The target is a bacterial polyhydroxyalkanoic acid synthase.

Target sequence: MHIQVPYKHSKDKLDAYNKTKSIITSDYFNQWDVEVEIECAEEHPRIIVQGSGFRLQVNFEETSCEAYLELGLKYKLFQGIIEKKITNELSRKL

Starting nanobody, numbered sequentially: EVQLVESGGGLVQAGGSLRLSCVASGIKKLTAMLAWYRQPPGNERDWVATILGEDAVYADSVKGRFTVSRDNAKNTLYLQMNSLEPEDTATYYCWDDNRKIWGQGTLVTVSS

Modelled complex:
Amino acid sequence: MHIQVPYKHSKDKLDAYNKTKSIITSDYFNQWDVEVEIECAEEHPRIIVQGSGFRLQVNFEETSCEAYLELGLKYKLFQGIIEKKITNELSRKL
Amino acid sequence: EVQLVESGGGLVQAGGSLRLSCVASGIKKLTAMLAWYRQPPGNERDWVATILGEDAVYADSVKGRFTVSRDNAKNTLYLQMNSLEPEDTATYYCWDDNRKIWGQGTLVTVSS
Repeated sequence: MHIQVPYKHSKDKLDAYNKTKSIITSDYFNQWDVEVEIECAEEHPRIIVQGSGFRLQVNFEETSCEAYLELGLKYKLFQGIIEKKITNELSRKL
Repeated sequence: EVQLVESGGGLVQAGGSLRLSCVASGIKKLTAMLAWYRQPPGNERDWVATILGEDAVYADSVKGRFTVSRDNAKNTLYLQMNSLEPEDTATYYCWDDNRKIWGQGTLVTVSS
């Protein structure tokens, strides 16, 4: 699944990356009982979140944030809800 | 020890309503993903609904009649059942997906 979020409040892709890095934390996922490993690569920039049944990759392009979401079977029924929540959170901040 | 205990079952006439509760004990915080299942007499356990946080999804057979909710302060999951039909007769179980545990069940009997 692909989510595209144009920048509205970010100066450039590095600014958007730093804002998103502050949002996407282990504490954020703990509220959903999801333990995650988070990889932040400033050189792209890119953030990868990996948990059981869940993978989110966020690439920061010149004018937009490009998020790719993979859901395992247990979250599939909630795919539309999860997509909307991610889109809304990023759109509000970036 | 984490335990799930269902209650609120009983005998009700068709068209009636019941509210089931599932109280979780031995935990500080109610799990984000919880579900209701039911087992009709002599049949396999069927999925009824799943809640993730405050958002719920339902089996087609109960959509519009059943509502799942949660009260995190009381560590309790609810199932509001309206417009009950005889085919809703079953033992109802709550399920904690993270811990992989079932409750003991509560019997609902819907008479015509």

All structures and binding effects described here are predicted by computation, and none has been measured in a laboratory.

## K29Y and N98K

The binder's Lys29 only grazes target Asn30 and Gln31, and its Asn98 hardly reaches target Asp33. What happens with K29Y and N98K?

The pair is predicted to boost binding and becomes the parent sequence for further swaps. Tyr29 rests against Asn30 and Gln31, while Lys98 packs against Asp33, forms a salt bridge with it and hydrogen-bonds to its backbone. Binder Ala32 trades its backbone hydrogen bond with Asp33 for one with the backbone of target Trp32. Both the broad ring and the complementary charge could contribute.

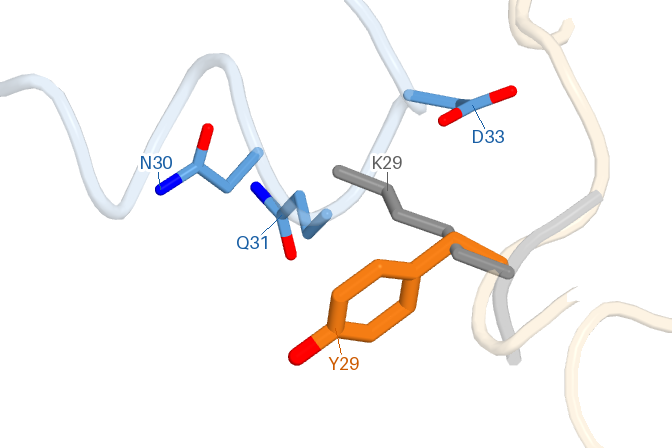
K29Y, with the old binder overlaid on the new pose, shows the old side chain in gray, the new in orange and target Asn30, Gln31 and Asp33 in blue. Only one of the repeated predictions is pictured each time, with dashes for its possible hydrogen bonds; the text follows the consensus of the predictions, so the two can differ.

## Y29I and A32L

Binder Tyr29 now lies on target Asn30 and Gln31, and binder Ala32 on target Trp32. Do the branched side chains of Y29I and A32L suit these places?

This variant is predicted to diminish binding sharply. Ile29 finds no lasting contact, and Leu32 sits against target Asp33, giving up the packing and backbone bond with Trp32. The first binding loop, CDR1, seems to have slipped.

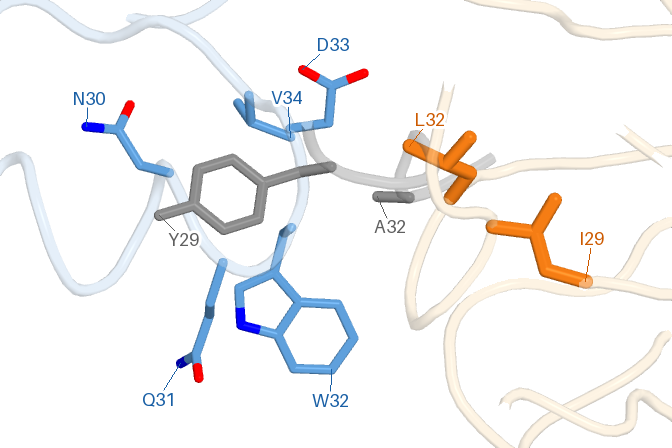
A32L and Y29I beside target Asn30 through Val34.

## Y29N and K98N

Can asparagines, through Y29N and K98N, replace the binder's ring on target Asn30 and Gln31 and its charge at target Asp33?

Together they are predicted to diminish binding greatly. Asn29 hydrogen-bonds to the backbone of Asn30, but Asn98 only brushes Asp33. The new bond is probably poor compensation for the lost packing and salt bridge.

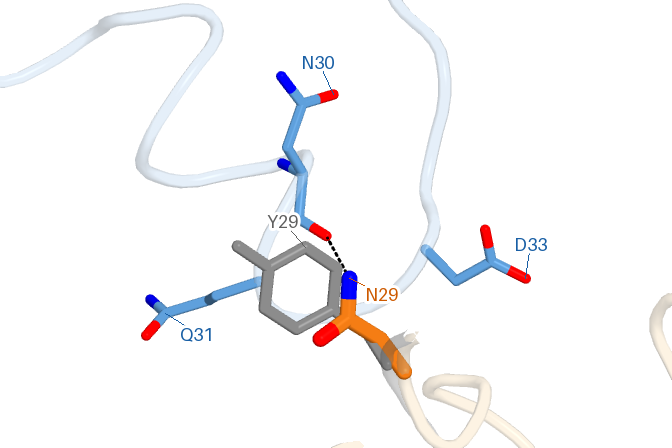
Y29N with target Asn30, Gln31 and Asp33.

## A32L and G53A

Target Trp32 is held by binder Ala32 and just skimmed by binder Gly53. What does enlarging both, with A32L and G53A, do?

It is predicted to diminish binding. Leu32 keeps the backbone bond and also reaches target Val34, and Ala53 meets Trp32, although binder Thr31 leaves target Asp33. These contacts do not clearly explain the decline; perhaps the loop needs glycine's flexibility.

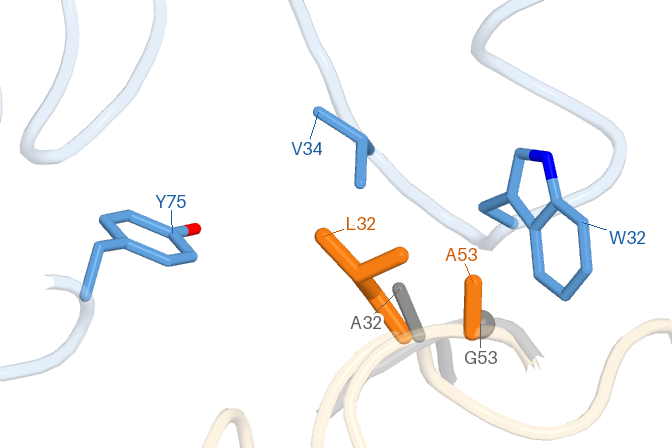
A32L and G53A near target Trp32, Val34 and Tyr75.

## Y29G and A56V

Y29G removes the binder's ring from target Asn30 and Gln31, while A56V enlarges a residue at the fringe of target Phe78. How does that trade come out?

The exchange is predicted to diminish binding. Gly29 has no stable partner, Val56 still scarcely meets Phe78, and binder Ala32 loses its backbone bond to target Trp32. A looser CDR1 is a plausible cause.

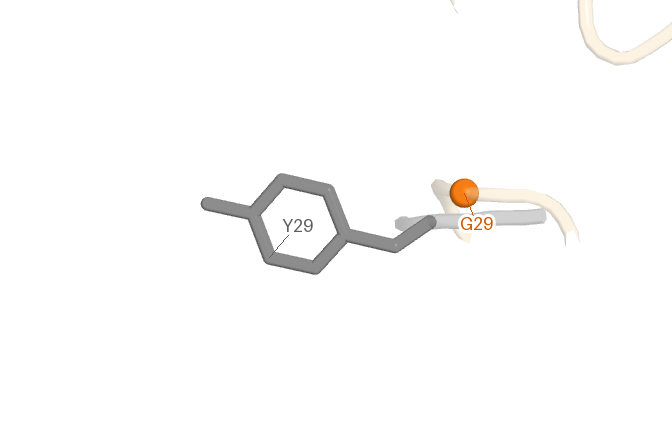
Y29G with the old binder overlaid on the new pose and no target residue close enough to draw.

## Y29M and L30Y

Binder Tyr29 covers target Asn30 and Gln31, while neighboring Leu30 lightly touches target Gln31, Trp32 and Asp33. What if Y29M and L30Y move the tyrosine one place along?

The move is predicted to diminish binding severely. Neither new residue holds the target, and binder Ala32 lets go of Trp32 as binder Thr31 shifts onto Gln31 and Trp32. The ring's exact place in the loop appears to matter.

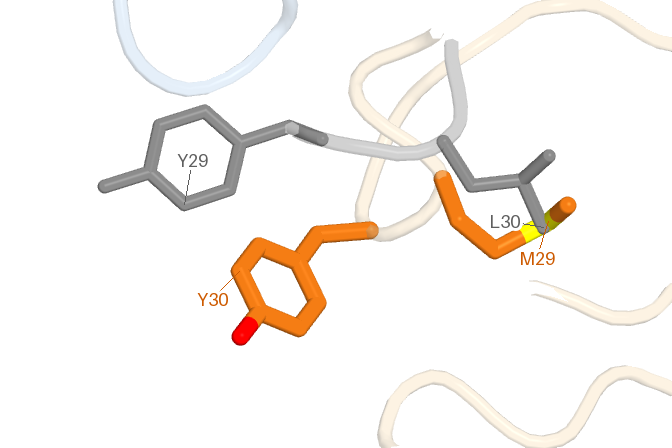
Y29M and L30Y, with the old binder overlaid on the new pose and no target residue within drawing range.

## K98Y

Binder Lys98 engages both the charge and the backbone of target Asp33. Can the single swap K98Y do as well?

Tyrosine is predicted to diminish binding strongly. It makes only glancing contact with Asp33, and the binder also loses the packing of Thr31 on Asp33 and of Glu54 on target Trp32. This variant isolates the lysine's value, which probably lies in a positive charge on a long, flexible arm.

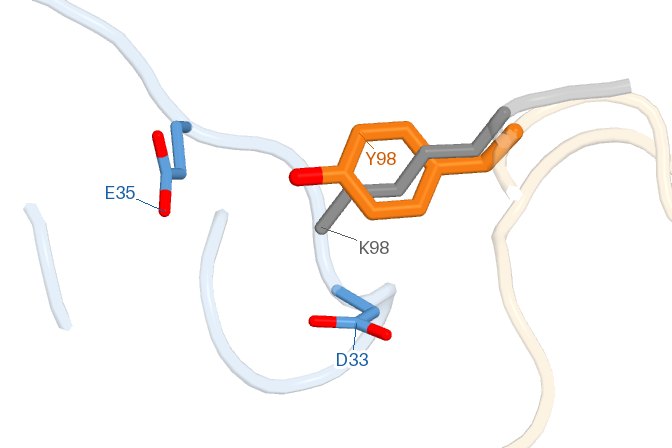
K98Y beside target Asp33 and Glu35.

## I51P and R99T

Binder Ile51 is in marginal contact with target Phe78, and binder Arg99 forms a salt bridge with target Asp33. What follows from I51P and R99T?

These swaps are predicted to diminish binding greatly. The variant cannot be placed reliably on the target, so its contacts are unknown. Proline may distort the strand entering CDR2, and threonine cannot supply arginine's charge.

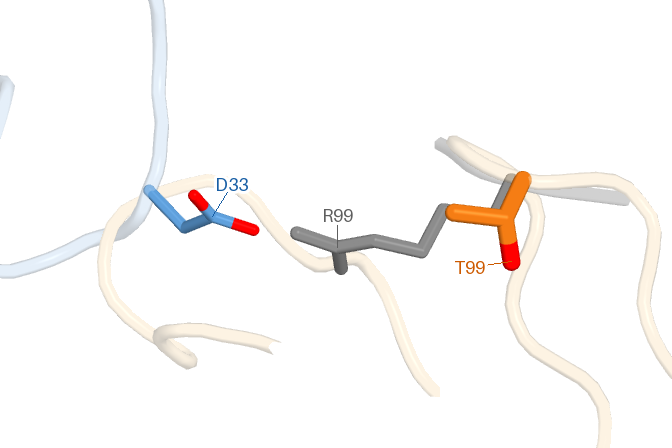
R99T near target Asp33, with the variant overlaid on the parent sequence's pose.

## L34A and D55F

Binder Leu34 has no regular target contact, whereas binder Asp55 touches target Ile81 and pairs with target Lys85. How do L34A and D55F fare?

They are predicted to diminish binding by a wide margin. Phe55 lies against target Phe78 and Ile81, but the salt bridge disappears and binder Tyr29 loses its packing. Ala34 stays off the interface. The missing charge or a cavity in the nanobody's core could be responsible.

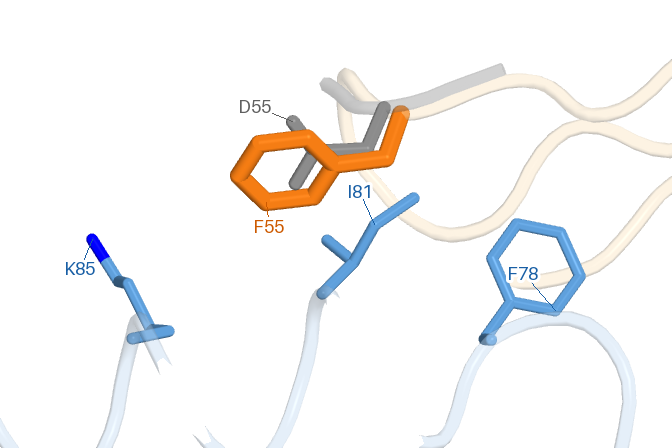
D55F with target Phe78, Ile81 and Lys85.

## E54F

Binder Glu54 leans on target Trp32. What does E54F make of that contact?

The swap is predicted to boost binding, and it joins K29Y and N98K in the parent sequence. Phe54 has the same partner, so the gain probably comes from chemistry: an aromatic ring matches tryptophan's broad nonpolar face better than a carboxylate that prefers water.

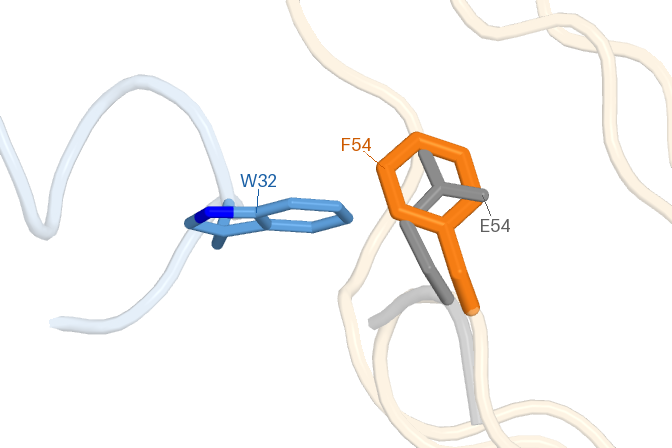
E54F against target Trp32.

## Y29I and F54E

The binder now sets Tyr29 on target Asn30 and Gln31, and Phe54 on target Trp32. What if Y29I and F54E replace both rings?

Their removal is predicted to diminish binding steeply. Neither replacement keeps a steady contact, and binder Ala32 loses its hold on Trp32. The rings may help seat the neighboring backbone as well as supplying surface.

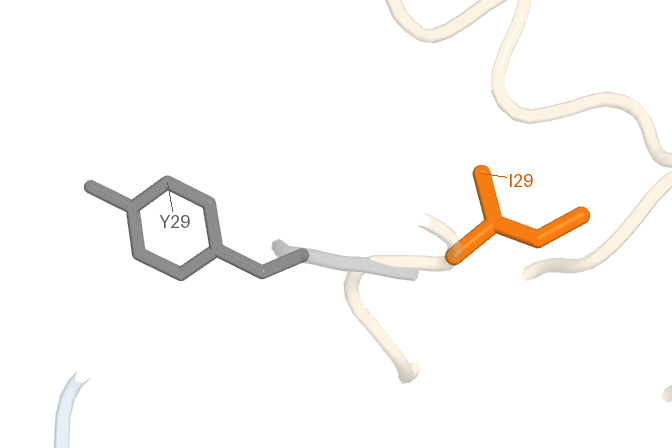
Y29I with the old binder overlaid on the new pose and no target residue near enough to show.

## A32L

Binder Ala32 packs against target Trp32, and their backbones share a hydrogen bond. What does A32L do alone?

It is predicted to leave binding about the same, and the parent sequence keeps alanine. Leu32 preserves both interactions and adds target Val34, while binder Met33 loses target Lys74, so gain and loss may cancel. This suggests that leucine alone does not explain the earlier declines, though those variants lack Phe54.

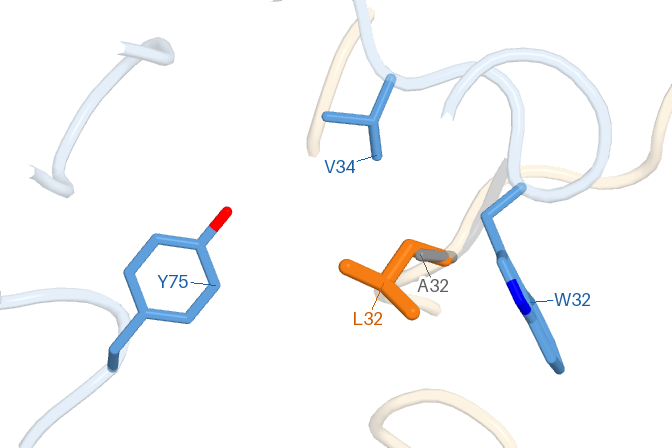
A32L among target Trp32, Val34 and Tyr75.

## L52F and D55V

Binder Leu52 nestles among target Tyr75, Phe78 and Ile82, and binder Asp55 meets target Ile81 and Lys85. How does this surface take L52F and D55V?

The combination is predicted to diminish binding heavily. Phe52 gains target Trp32 but loses Ile82, and Val55 keeps Ile81 without the salt bridge. Trp32 also loses binder Phe54, binder Arg70 and its backbone bond to binder Ala32. Crowding by the new ring and the lost charge are both possible causes.

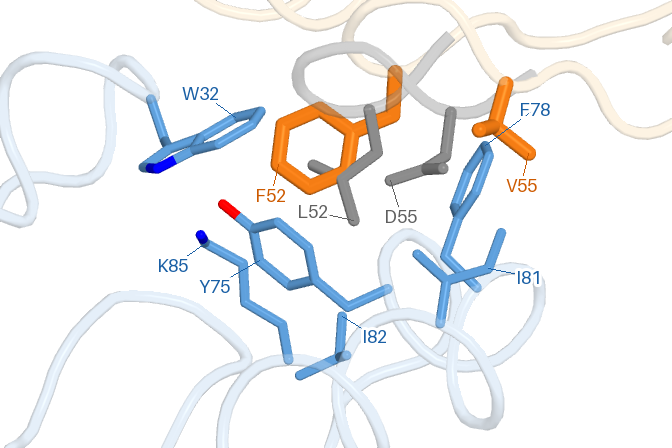
L52F and D55V with target Trp32, Tyr75, Phe78, Ile81, Ile82 and Lys85.

## Y29L and L52H

Y29L changes the binder's contact with target Asn30 and Gln31, and L52H its contact with target Tyr75, Phe78 and Ile82. What should we expect?

This variant is predicted to diminish binding drastically, and no trustworthy pose emerges. Polar histidine may suit that hydrophobic patch poorly, and leucine lacks tyrosine's flat face, but there are no contacts to check either idea against.

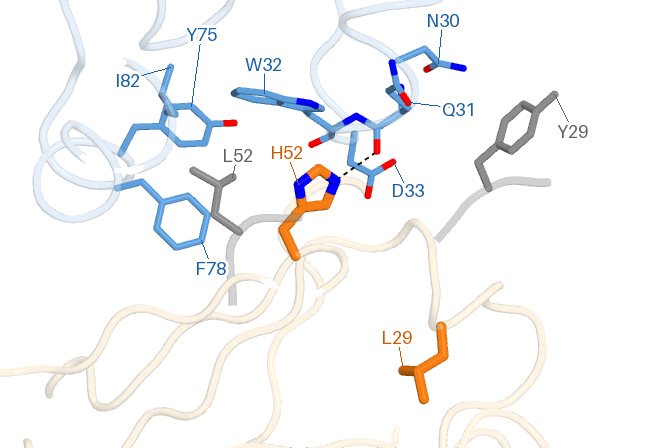
L52H and Y29L with target Asn30 through Asp33, Tyr75, Phe78 and Ile82.

## T31P and A32L

Binder Thr31 touches and hydrogen-bonds to target Asp33, next to binder Ala32 on target Trp32. What comes of pairing T31P with A32L?

The pair is predicted to boost binding, and both swaps enter the parent sequence. Pro31 rests on Asp33 without the hydrogen bond, and Leu32 holds Trp32 and target Val34, although binder Asp97 loses its salt bridge to target Lys74. Since A32L alone changes little, proline seems to make the difference, perhaps by stiffening the loop, alone or in concert with leucine.

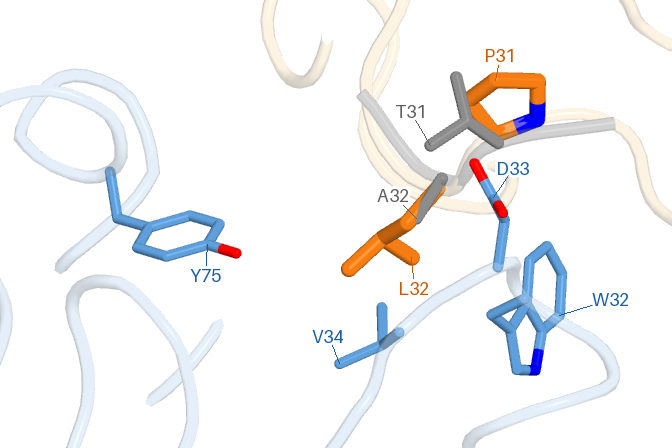
A32L and T31P beside target Trp32, Asp33, Val34 and Tyr75.

## P31Y and L52Y

Binder Pro31 sits on target Asp33, and binder Leu52 on target Tyr75, Phe78 and Ile82. What do the tyrosines of P31Y and L52Y bring?

They are predicted to diminish binding greatly. Both keep those partners, and Tyr31 even adds a hydrogen bond to target Lys74, so the contacts leave the result unexplained. Lost loop rigidity or excess bulk may be involved.

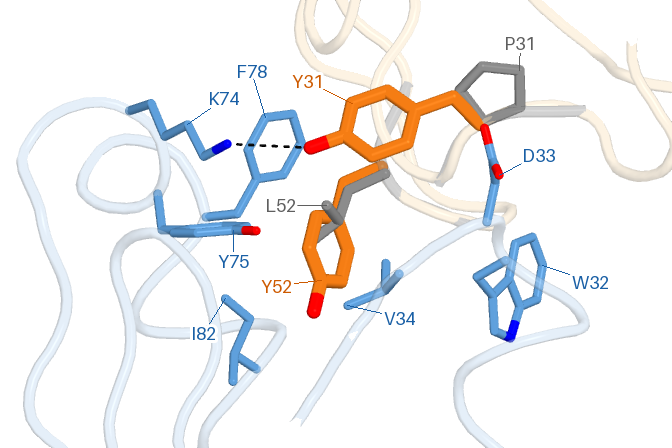
L52Y and P31Y with target Trp32 through Val34, Lys74, Tyr75, Phe78 and Ile82.

## Y29R and K98E

Binder Tyr29 still covers target Asn30 and Gln31, and binder Lys98 now bridges to both Asp33 and Glu35 of the target. What happens when Y29R and K98E rearrange the charges?

The rearrangement is predicted to diminish binding sharply. Arg29 keeps the packing and hydrogen-bonds to the backbone of Asn30, but Glu98 abandons the acidic pair for target Lys74, and binder Pro31 loses Asp33. Charge repulsion is a likely contributor, consistent with the other replacements of Lys98.

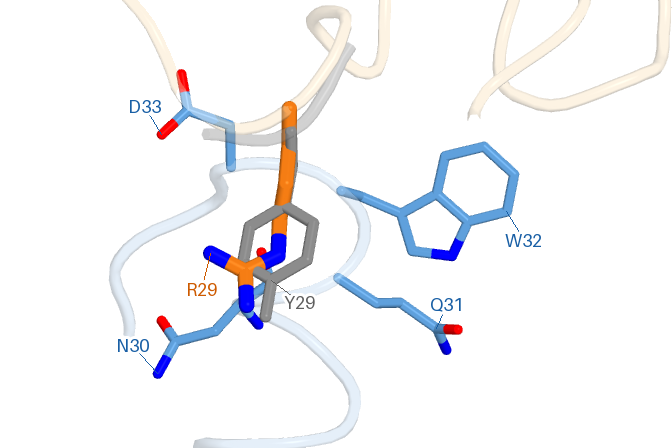
Y29R beside target Asn30, Gln31, Trp32 and Asp33.

## What the target asks of a binder

The best design carries K29Y, T31P, A32L, E54F and N98K, which together are predicted to boost binding greatly over the start, with a confidently modelled interface.

Its sequence is: EVQLVESGGGLVQAGGSLRLSCVASGIKYLPLMLAWYRQPPGNERDWVATILGFDAVYADSVKGRFTVSRDNAKNTLYLQMNSLEPEDTATYYCWDDKRKIWGQGTLVTVSS

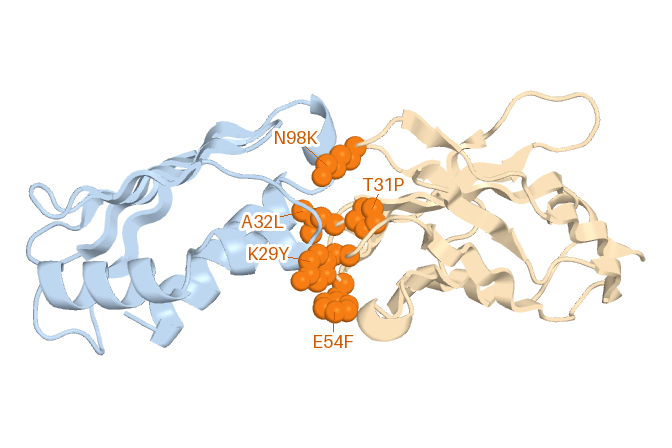
The whole final complex, with the target in pale blue, the binder in pale orange and side chains that differ from the start as orange spheres.

At the target's acidic loop, the predictions favor long, positive side chains: binder Lys98 against Asp33 and Glu35, supported by binder Arg99. They also favor aromatic rings, with binder Phe54 on target Trp32 and binder Tyr29 on target Asn30 and Gln31. Single swaps support Lys98 and Phe54, whereas the case for Tyr29 rests on paired swaps. In CDR1, Pro31 with Leu32 is preferred, preserving the backbone bond to target Trp32.

On the target's hydrophobic patch of Tyr75, Leu77, Phe78 and Ile82, the favored binder keeps a medium-sized aliphatic Leu52 alongside Met33, Trp47, Thr50 and Val57. At the edge, its negative Asp55 pairs with target Lys85.

The predictions argue against removing or reversing the charge at binder position 98. With less certainty, because the swaps come in pairs, they discourage replacing the binder's Tyr29 or Gly53, putting rings at its position 52, making its position 55 hydrophobic, or combining I51P with R99T. Added contacts alone are no assurance of better predicted binding.